# Swapping residues in a nanobody against a Pirellulaceae carrier domain protein

The starting design was a 124-residue nanobody (VHH) aimed at a carrier domain-containing protein from Pirellulaceae. All structures and outcomes here were computed, and none was measured in an assay.

Target sequence: MGCGVKPASPPPAATSPASDATVAQVCATTAVMFDVKPGQVKPETSLADLEADQLDYVELVMTLEEKFNVMIDDEVIEDVTGTSDWQQGMKNLTMAKLASAIEQQQAQSGENANAEPSKK

Starting nanobody, numbered sequentially along the chain: QVQLQESGGGLVQAGESLRLSCAASGGTLSNAALGWFRQAPGKEREFVASIRVSKDRTYAMDFVKGRFTISRDNSKNTLYLQMNSLKPEDTAVYYCAAFFPVPRGPFPGVEEYWGQGTQVTVSS

Co-folded model of the target and the binder:
């Protein structure tokens, strides 16, 4: 076992923890969007904890994309949640993991700038 | 299949107001999220404001908060964007969009429908 294929990029493992600043901004944005007290949204809070549906998810992601000036790829969300199923993903997608996805996209934008214009 | 058509764009002077409309046909919006987006020349399309049809909840980005109000008229199946205190930087093509949940599948778990856009030009 053990193919000799060397990845040029880091594996998508559950990745470096996001900075405290990014996590705090994600929590604050989420609290405003869900009209809850700032202390109720913590790094470990998942979208399922907020009773978010997929429409809430889309709204939040679009808001964060604008605030951080990034595109958040669905594949990166699948990586940080460990699933391609959106329902299970909502249980796994904490504010900390969402911040990690943002920082991963920020690093990719600064490095390759292969942000092919996607229709959004 | 939902179809969206924007109207109400035009040329106005800074400080004036416009109301954009988005008429939906070919389906119900009862469990959709609706949004307004805009795209200025040479820039990426940006999210402006959204409303959840089944909830009494709206959201607007900070750069328009207090100036723009999103709303809907259930009886006319129509989405509105009231734009007050317009600035030259609000000049853009404005699009409405509808997002519908899908029961299973990959992220984001929605289908998207977009209008054709309406031009808003704000002169100084």
């Amino acid at each position: 076992m053990g193919c000799g294929v060397k990845p040029a990029s880091p594996p998508p493992a559950a990745t470096s923890p996001a900075s405290d600043a990014t996590v705090a901004q994600v929590c604050a944005t989420t609290a405003v969007m869900f009209d809850v007290k700032p202390g109720q949204v913590k790094p470990e809070t998942s979208l399922a904890d907020l009773e978010a549906d997929q429409l809430d998810y889309v709204e939040l992601v679009m808001t964060l994309e604008e605030k951080f000036n990034v595109m958040i790829d669905d594949e990166v969300i699948e990586d940080v949640t460990g699933t391609s199923d959106w329902q299970q993903g909502m249980k796994n997608l904490t504010m900390a993991k969402l911040a990690s996805a943002i920082e991963q996209q920020q690093a990719q934008s600064g490095e390759n700038a292969n942000a092919e214009p996607s229709k959004k | 299949q939902v179809q969206l058509q924007e109207s109400g764009g035009g040329l106005v002077q800074a400080g004036e107001s416009l109301r954009l409309s988005c008429a939906a046909s070919g389906g119900t919006l009862s469990n959709a999220a609706l949004g307004w987006f805009r795209q200025a020349p040479g820039k990426e399309r940006e999210f402006v404001a959204s409303i959840r049809v089944s909830k009494d909840r709206t959201y607007a980005m900070d750069f328009v908060k207090g100036r723009f109000t999103i709303s809907r008229d259930n009886s006319k199946n129509t989405l509105y964007l009231q734009m007050n205190s317009l600035k030259p930087e609000d000049t853009a093509v404005y699009y409405c969009a509808a997002f519908f949940p899908v029961p299973r599948g990959p992220f984001p778990g929605v289908e998207e429908y977009w209008g054709q856009g309406t031009q808003v030009t704000v002169s100084s």

The nanobody lay along the target helix running from Q54 to K67. Its CDR2 residues R52, K55 and R57 formed salt bridges in an acidic patch made of target D53, D56 and E59. Framework residues F37 and F47 covered target M62, while F107 in CDR3 rested among target Y57, I77 and W86. Each step was compared with the parent sequence, meaning the best design up to that point.

## Step 1: K55Y, P108M and V110W

Together, these swaps weakened the predicted interaction. In the parent, binder K55 had paired with target D56, while P108 and V110 in CDR3 had touched target Y57, Q54 and V58. The variant could not be placed reliably on the target, so no single swap could be blamed.

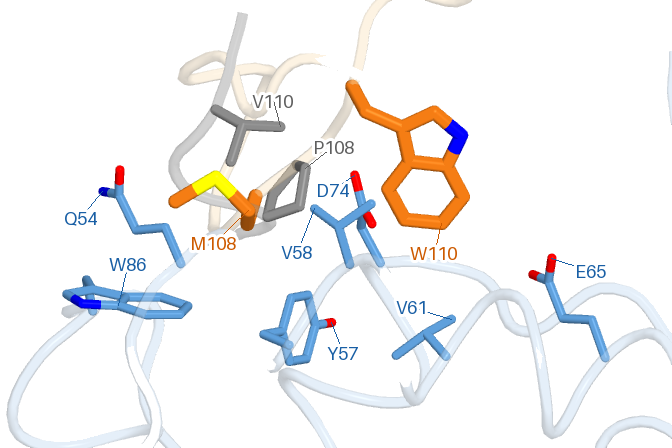
P108M and V110W near target Q54, Y57 and V58, with old side chains gray, new ones orange and target residues blue. Each close-up shows one of several predicted models, with close polar atoms joined by dashes; a bond that most other predictions lack is treated as absent in the text.

## Step 2: K55R

The K55R variant showed better predicted binding. Lysine had bridged only to target D56. Arginine, with its broader charged group, also reached target D53 and hydrogen-bonded to the backbone of E51. These additions may have helped here, although they did not establish that the position needed a charge. K55R entered the parent sequence.

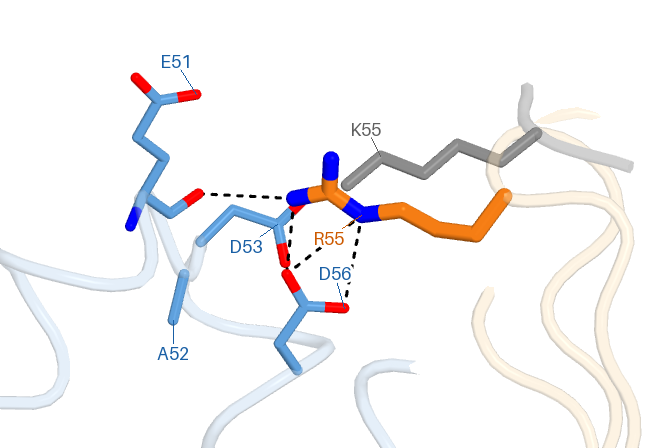
K55R beside target E51, D53 and D56.

## Step 3: R57S

R57S loosened the binder's modelled hold. This CDR2 arginine had formed salt bridges with target D56 and E59, whereas the short, neutral serine only grazed target M33 and D35. The pose shifted and binder F37 left target M62, suggesting that the arginine helped position the nanobody.

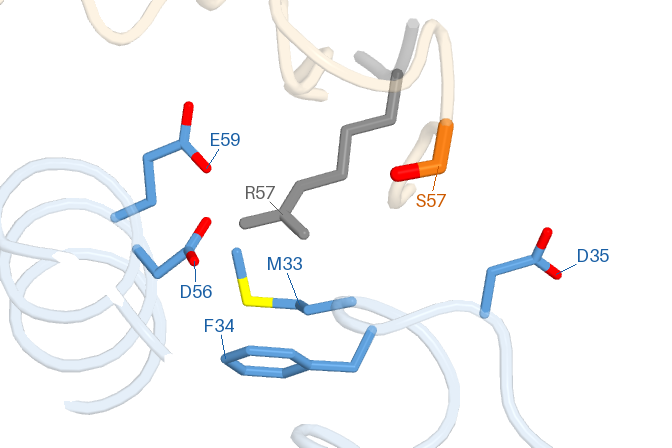
R57S near target M33, D35, D56 and E59.

## Step 4: S50Y

The binding outlook for S50Y was strongly negative. The small CDR2 serine had sat against target E59 and hydrogen-bonded to it. With tyrosine, no dependable pose emerged, perhaps because the ring could not fit so close to the helix.

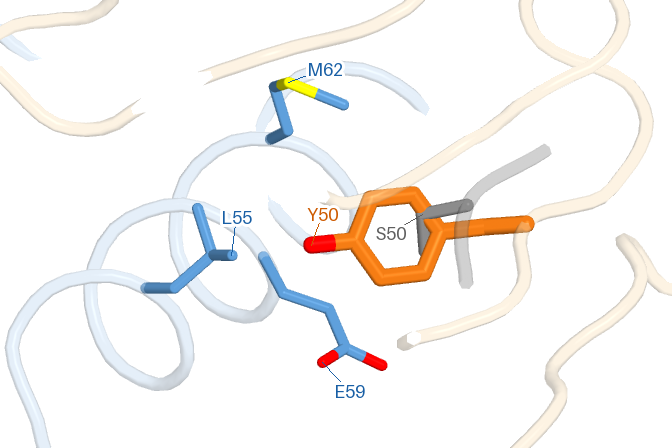
S50Y facing target L55, E59 and M62.

## Step 5: R57K

Relative to the parent sequence, R57K made the predicted interaction weaker. Lysine kept the positive charge but lost the salt bridges to target D56 and E59, merely brushing M33. Binder F47 also lost contact with target T63 and E66. The site seemed to need arginine's reach and hydrogen-bonding geometry as well as its charge.

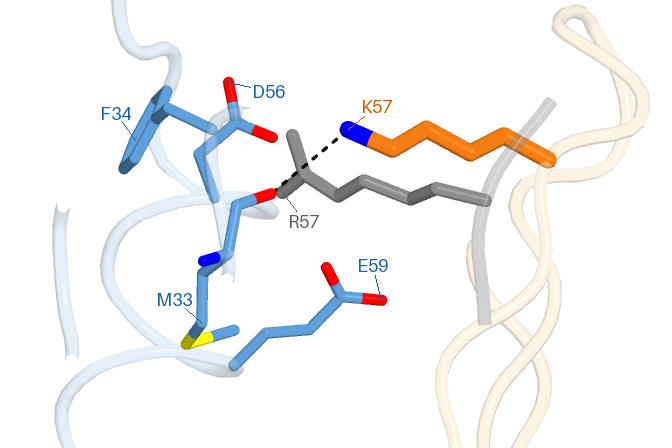
R57K near target M33, D56 and E59.

## Step 6: I51F

The I51F variant showed essentially unchanged predicted binding. Both side chains at this CDR2 position made only glancing contact with target E59, so the larger ring probably had little to gain. The parent kept isoleucine.

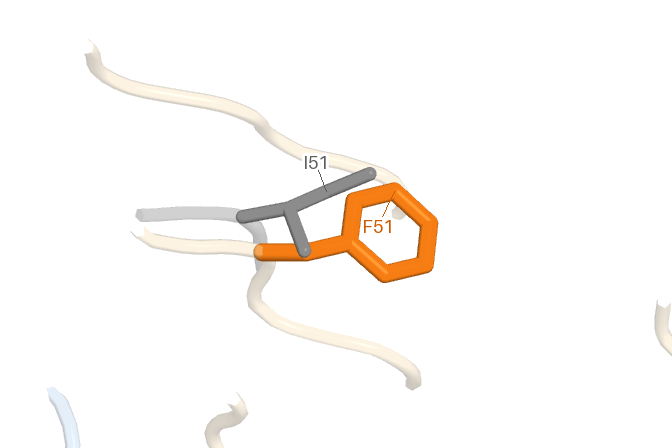
I51F, with no target residue near enough to be drawn.

## Step 7: A33L

A33L tightened the modelled hold. Alanine in CDR1 had touched only target L55, but leucine extended to V58 and E59, while binder F99 gave up its contact with V58. Leucine appeared to fill spare room against the helix with a well-fitting nonpolar group, and it was carried forward.

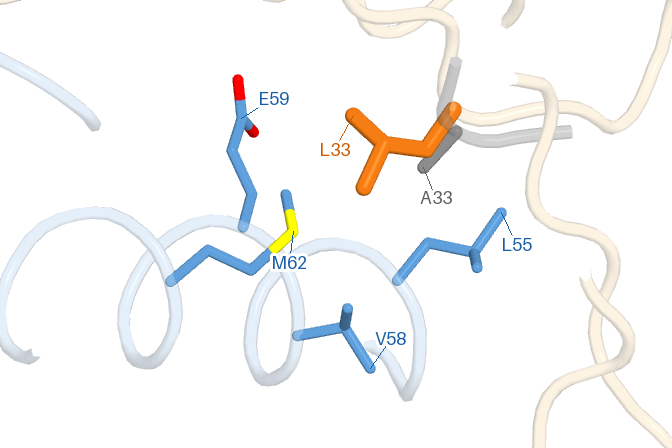
A33L against target L55, V58 and E59.

## Step 8: F107W

The outlook for F107W was likely neutral. In the current parent, this CDR3 phenylalanine lay against target Y57, I77, W86 and M90. Tryptophan kept those partners, added others including D74 and E78, and hydrogen-bonded to the backbones of T83 and S84. The contacts did not explain why this brought no gain, and the swap was not adopted at this step.

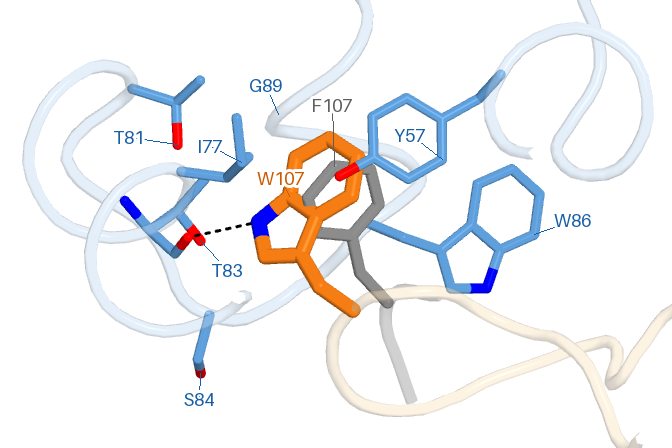
F107W among target Y57, I77, T83 and W86.

## Step 9: P101A

P101A left the predicted interaction neither stronger nor weaker. Alanine preserved the CDR3 proline's contact with target L55 and added Q54, while binder V110 lost target V58. Proline's rigid ring seemed dispensable, but with nothing gained it stayed in the parent.

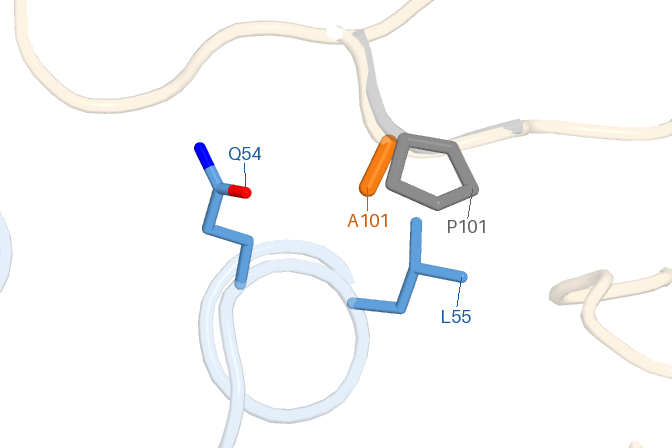
P101A beside target Q54 and L55.

## Step 10: L33V

The L33V variant showed poorer predicted binding. Valine retained target L55 but fell short of V58 and E59, much as alanine had. Binder F99 regained target V58, evidently without compensating, which suggested that leucine's length mattered.

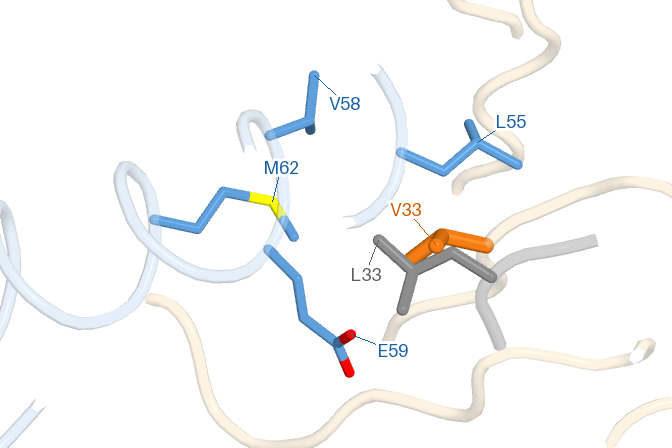
L33V facing target L55, V58 and E59.

## Step 11: F99Y

F99Y made the modelled hold neither tighter nor looser. Tyrosine kept this CDR3 position against target M62 and also touched V58. Its hydroxyl found no hydrogen-bond partner on the target, so either ring probably served equally well. The parent kept phenylalanine.

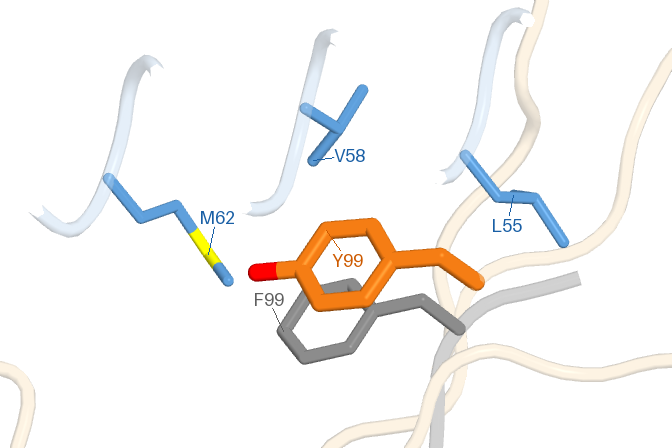
F99Y near target V58 and M62.

## Step 12: L33F

The binding outlook for L33F was sharply negative. Phenylalanine touched target L55, V58 and E59, as leucine had, and reached M62 too, but binder F47 lost its own contact with M62. The rigid ring may have overfilled the space and disturbed neighboring packing.

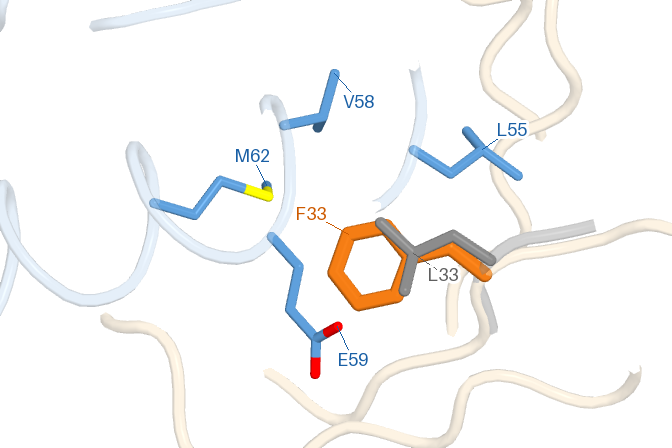
L33F against target L55, V58, E59 and M62.

## Step 13: S50R, R57D and G109F

This combination weakened the predicted interaction. Binder R50 traded serine's hydrogen bond for a salt bridge to target E59, and F109 in CDR3 reached target W86 where glycine had only skimmed Q54. Binder D57, however, lost arginine's links to target D56, E59 and the M33 backbone. An acid facing an acidic patch was a plausible cause, though no swap was isolated.

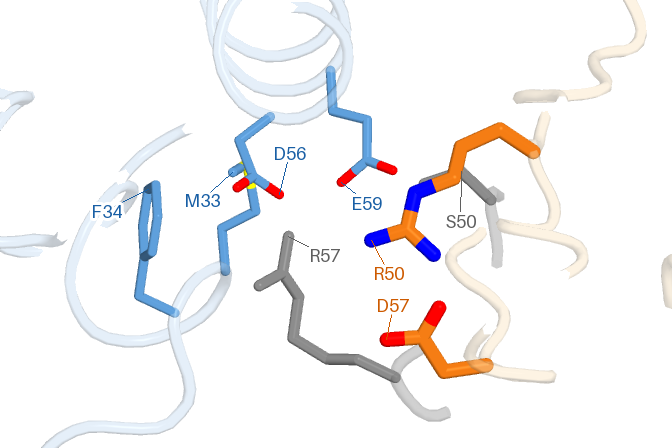
S50R and R57D near target M33, D56 and E59.

## Step 14: P106G, F107W and P108G

This variant showed better predicted binding. Binder P106 had made no lasting contact, and P108 had rested on target Y57. The glycines replacing them made backbone hydrogen bonds to target Q54 and D74, respectively. W107 kept phenylalanine's partners, added target T81, S84, G89 and L93, and hydrogen-bonded to Q54 and the T83 backbone.

F107W alone had been neutral, so the gain appeared to require one or both glycine swaps, possibly working with tryptophan. Glycine offers flexibility and a backbone NH that proline lacks, which may have let CDR3 settle more closely. All three swaps joined the parent sequence.

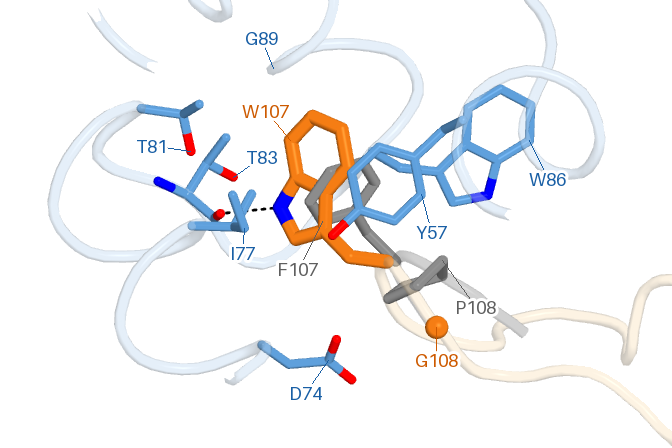
F107W and P108G among target Y57, D74, I77, T81 and W86.

## Step 15: G108K

G108K left the modelled hold about the same. Lysine preserved glycine's backbone hydrogen bond to target D74, adding a salt bridge to E65 and a hydrogen bond to the I72 backbone. The cost of ordering and desolvating a long side chain may have offset these additions. Glycine stayed.

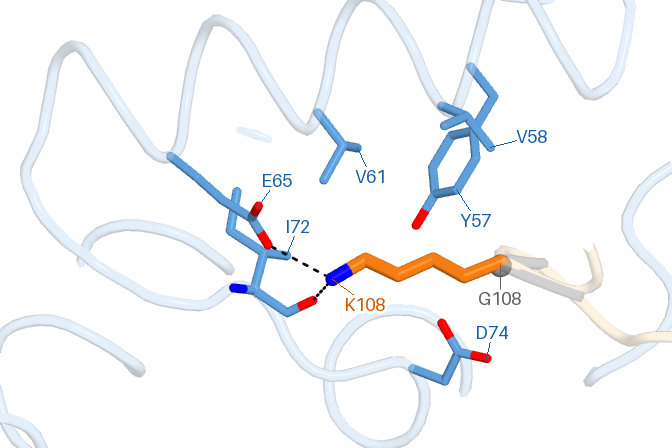
G108K near target E65, I72 and D74.

## Step 16: R55P, G108E and E112F

The outlook for these swaps was likely negative. Binder P55 lost arginine's contacts with target E51, D53 and D56, and F112 in CDR3 lost glutamate's contact with target K120. Binder E108 put a negative charge beside target D74 and lacked glycine's backbone bond to it. Repulsion may have contributed, but the three effects could not be separated.

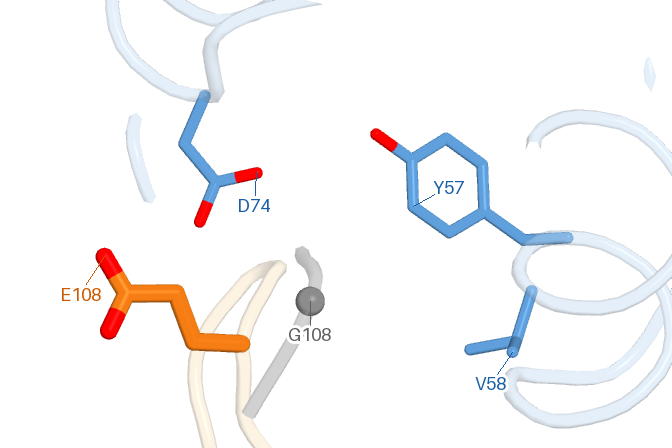
G108E near target Y57, V58 and D74.

## Step 17: R55N

R55N made the predicted interaction neither stronger nor weaker. Asparagine held none of arginine's bonds to target E51, D53 and D56, and binder W107 lost its backbone bond to target Q54. The contacts did not explain this tolerance, which cautioned against treating those salt bridges as essential. The parent kept arginine.

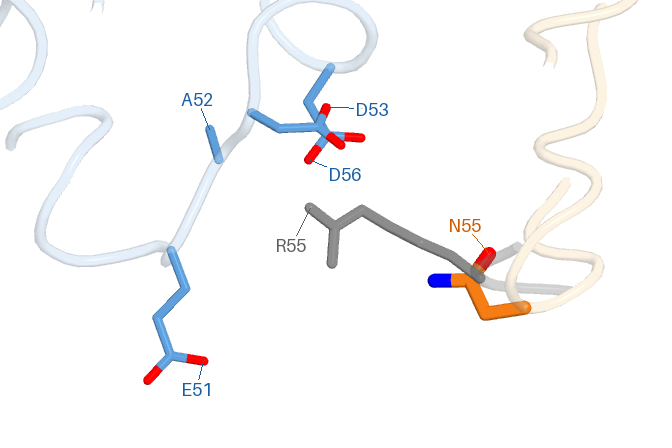
R55N near target E51, D53 and D56.

## The resulting design

The best design came from step 14 and carried A33L, K55R, P106G, F107W and P108G. Its predicted binding was far better than that of the start, and its interface was modelled with confidence.

Final sequence: QVQLQESGGGLVQAGESLRLSCAASGGTLSNALLGWFRQAPGKEREFVASIRVSRDRTYAMDFVKGRFTISRDNSKNTLYLQMNSLKPEDTAVYYCAAFFPVPRGGWGGVEEYWGQGTQVTVSS

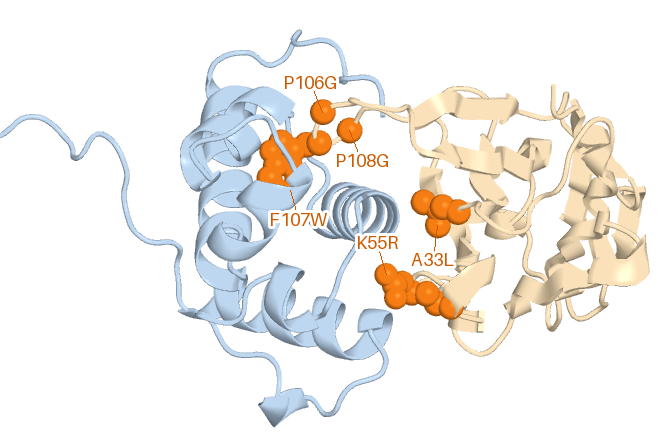
The final complex, with the target pale blue, the binder pale orange and side chains that differ from the start as orange spheres.

## What the predictions favor for this target

Along the target's Q54 to K67 helix, the predictions favor closely fitted side chains. Binder position 33 did best with leucine against target L55, V58 and E59: alanine and valine seemed too short, and phenylalanine too bulky. Aromatic residues at binder positions 37, 47 and 99 covered target M62, although only 99 was varied. Serine at 50 suited the approach to target E59 far better than tyrosine.

At the acidic patch, the predictions favor arginine at binder position 57, facing target D56 and E59, where even lysine was no substitute. The unvaried binder R52 bridged target D53 and D56. Position 55 was less demanding, since arginine outdid lysine but asparagine later matched it.

In CDR3, they favor tryptophan at 107, lying among target Y57, I77, W86 and M90, together with flanking glycines whose backbones bond to target Q54 and D74. Lysine was also tolerated at 108. The changes to avoid are bulky rings at 33 and 50, the loss of R57 and, more tentatively, acidic side chains beside the target's own acids.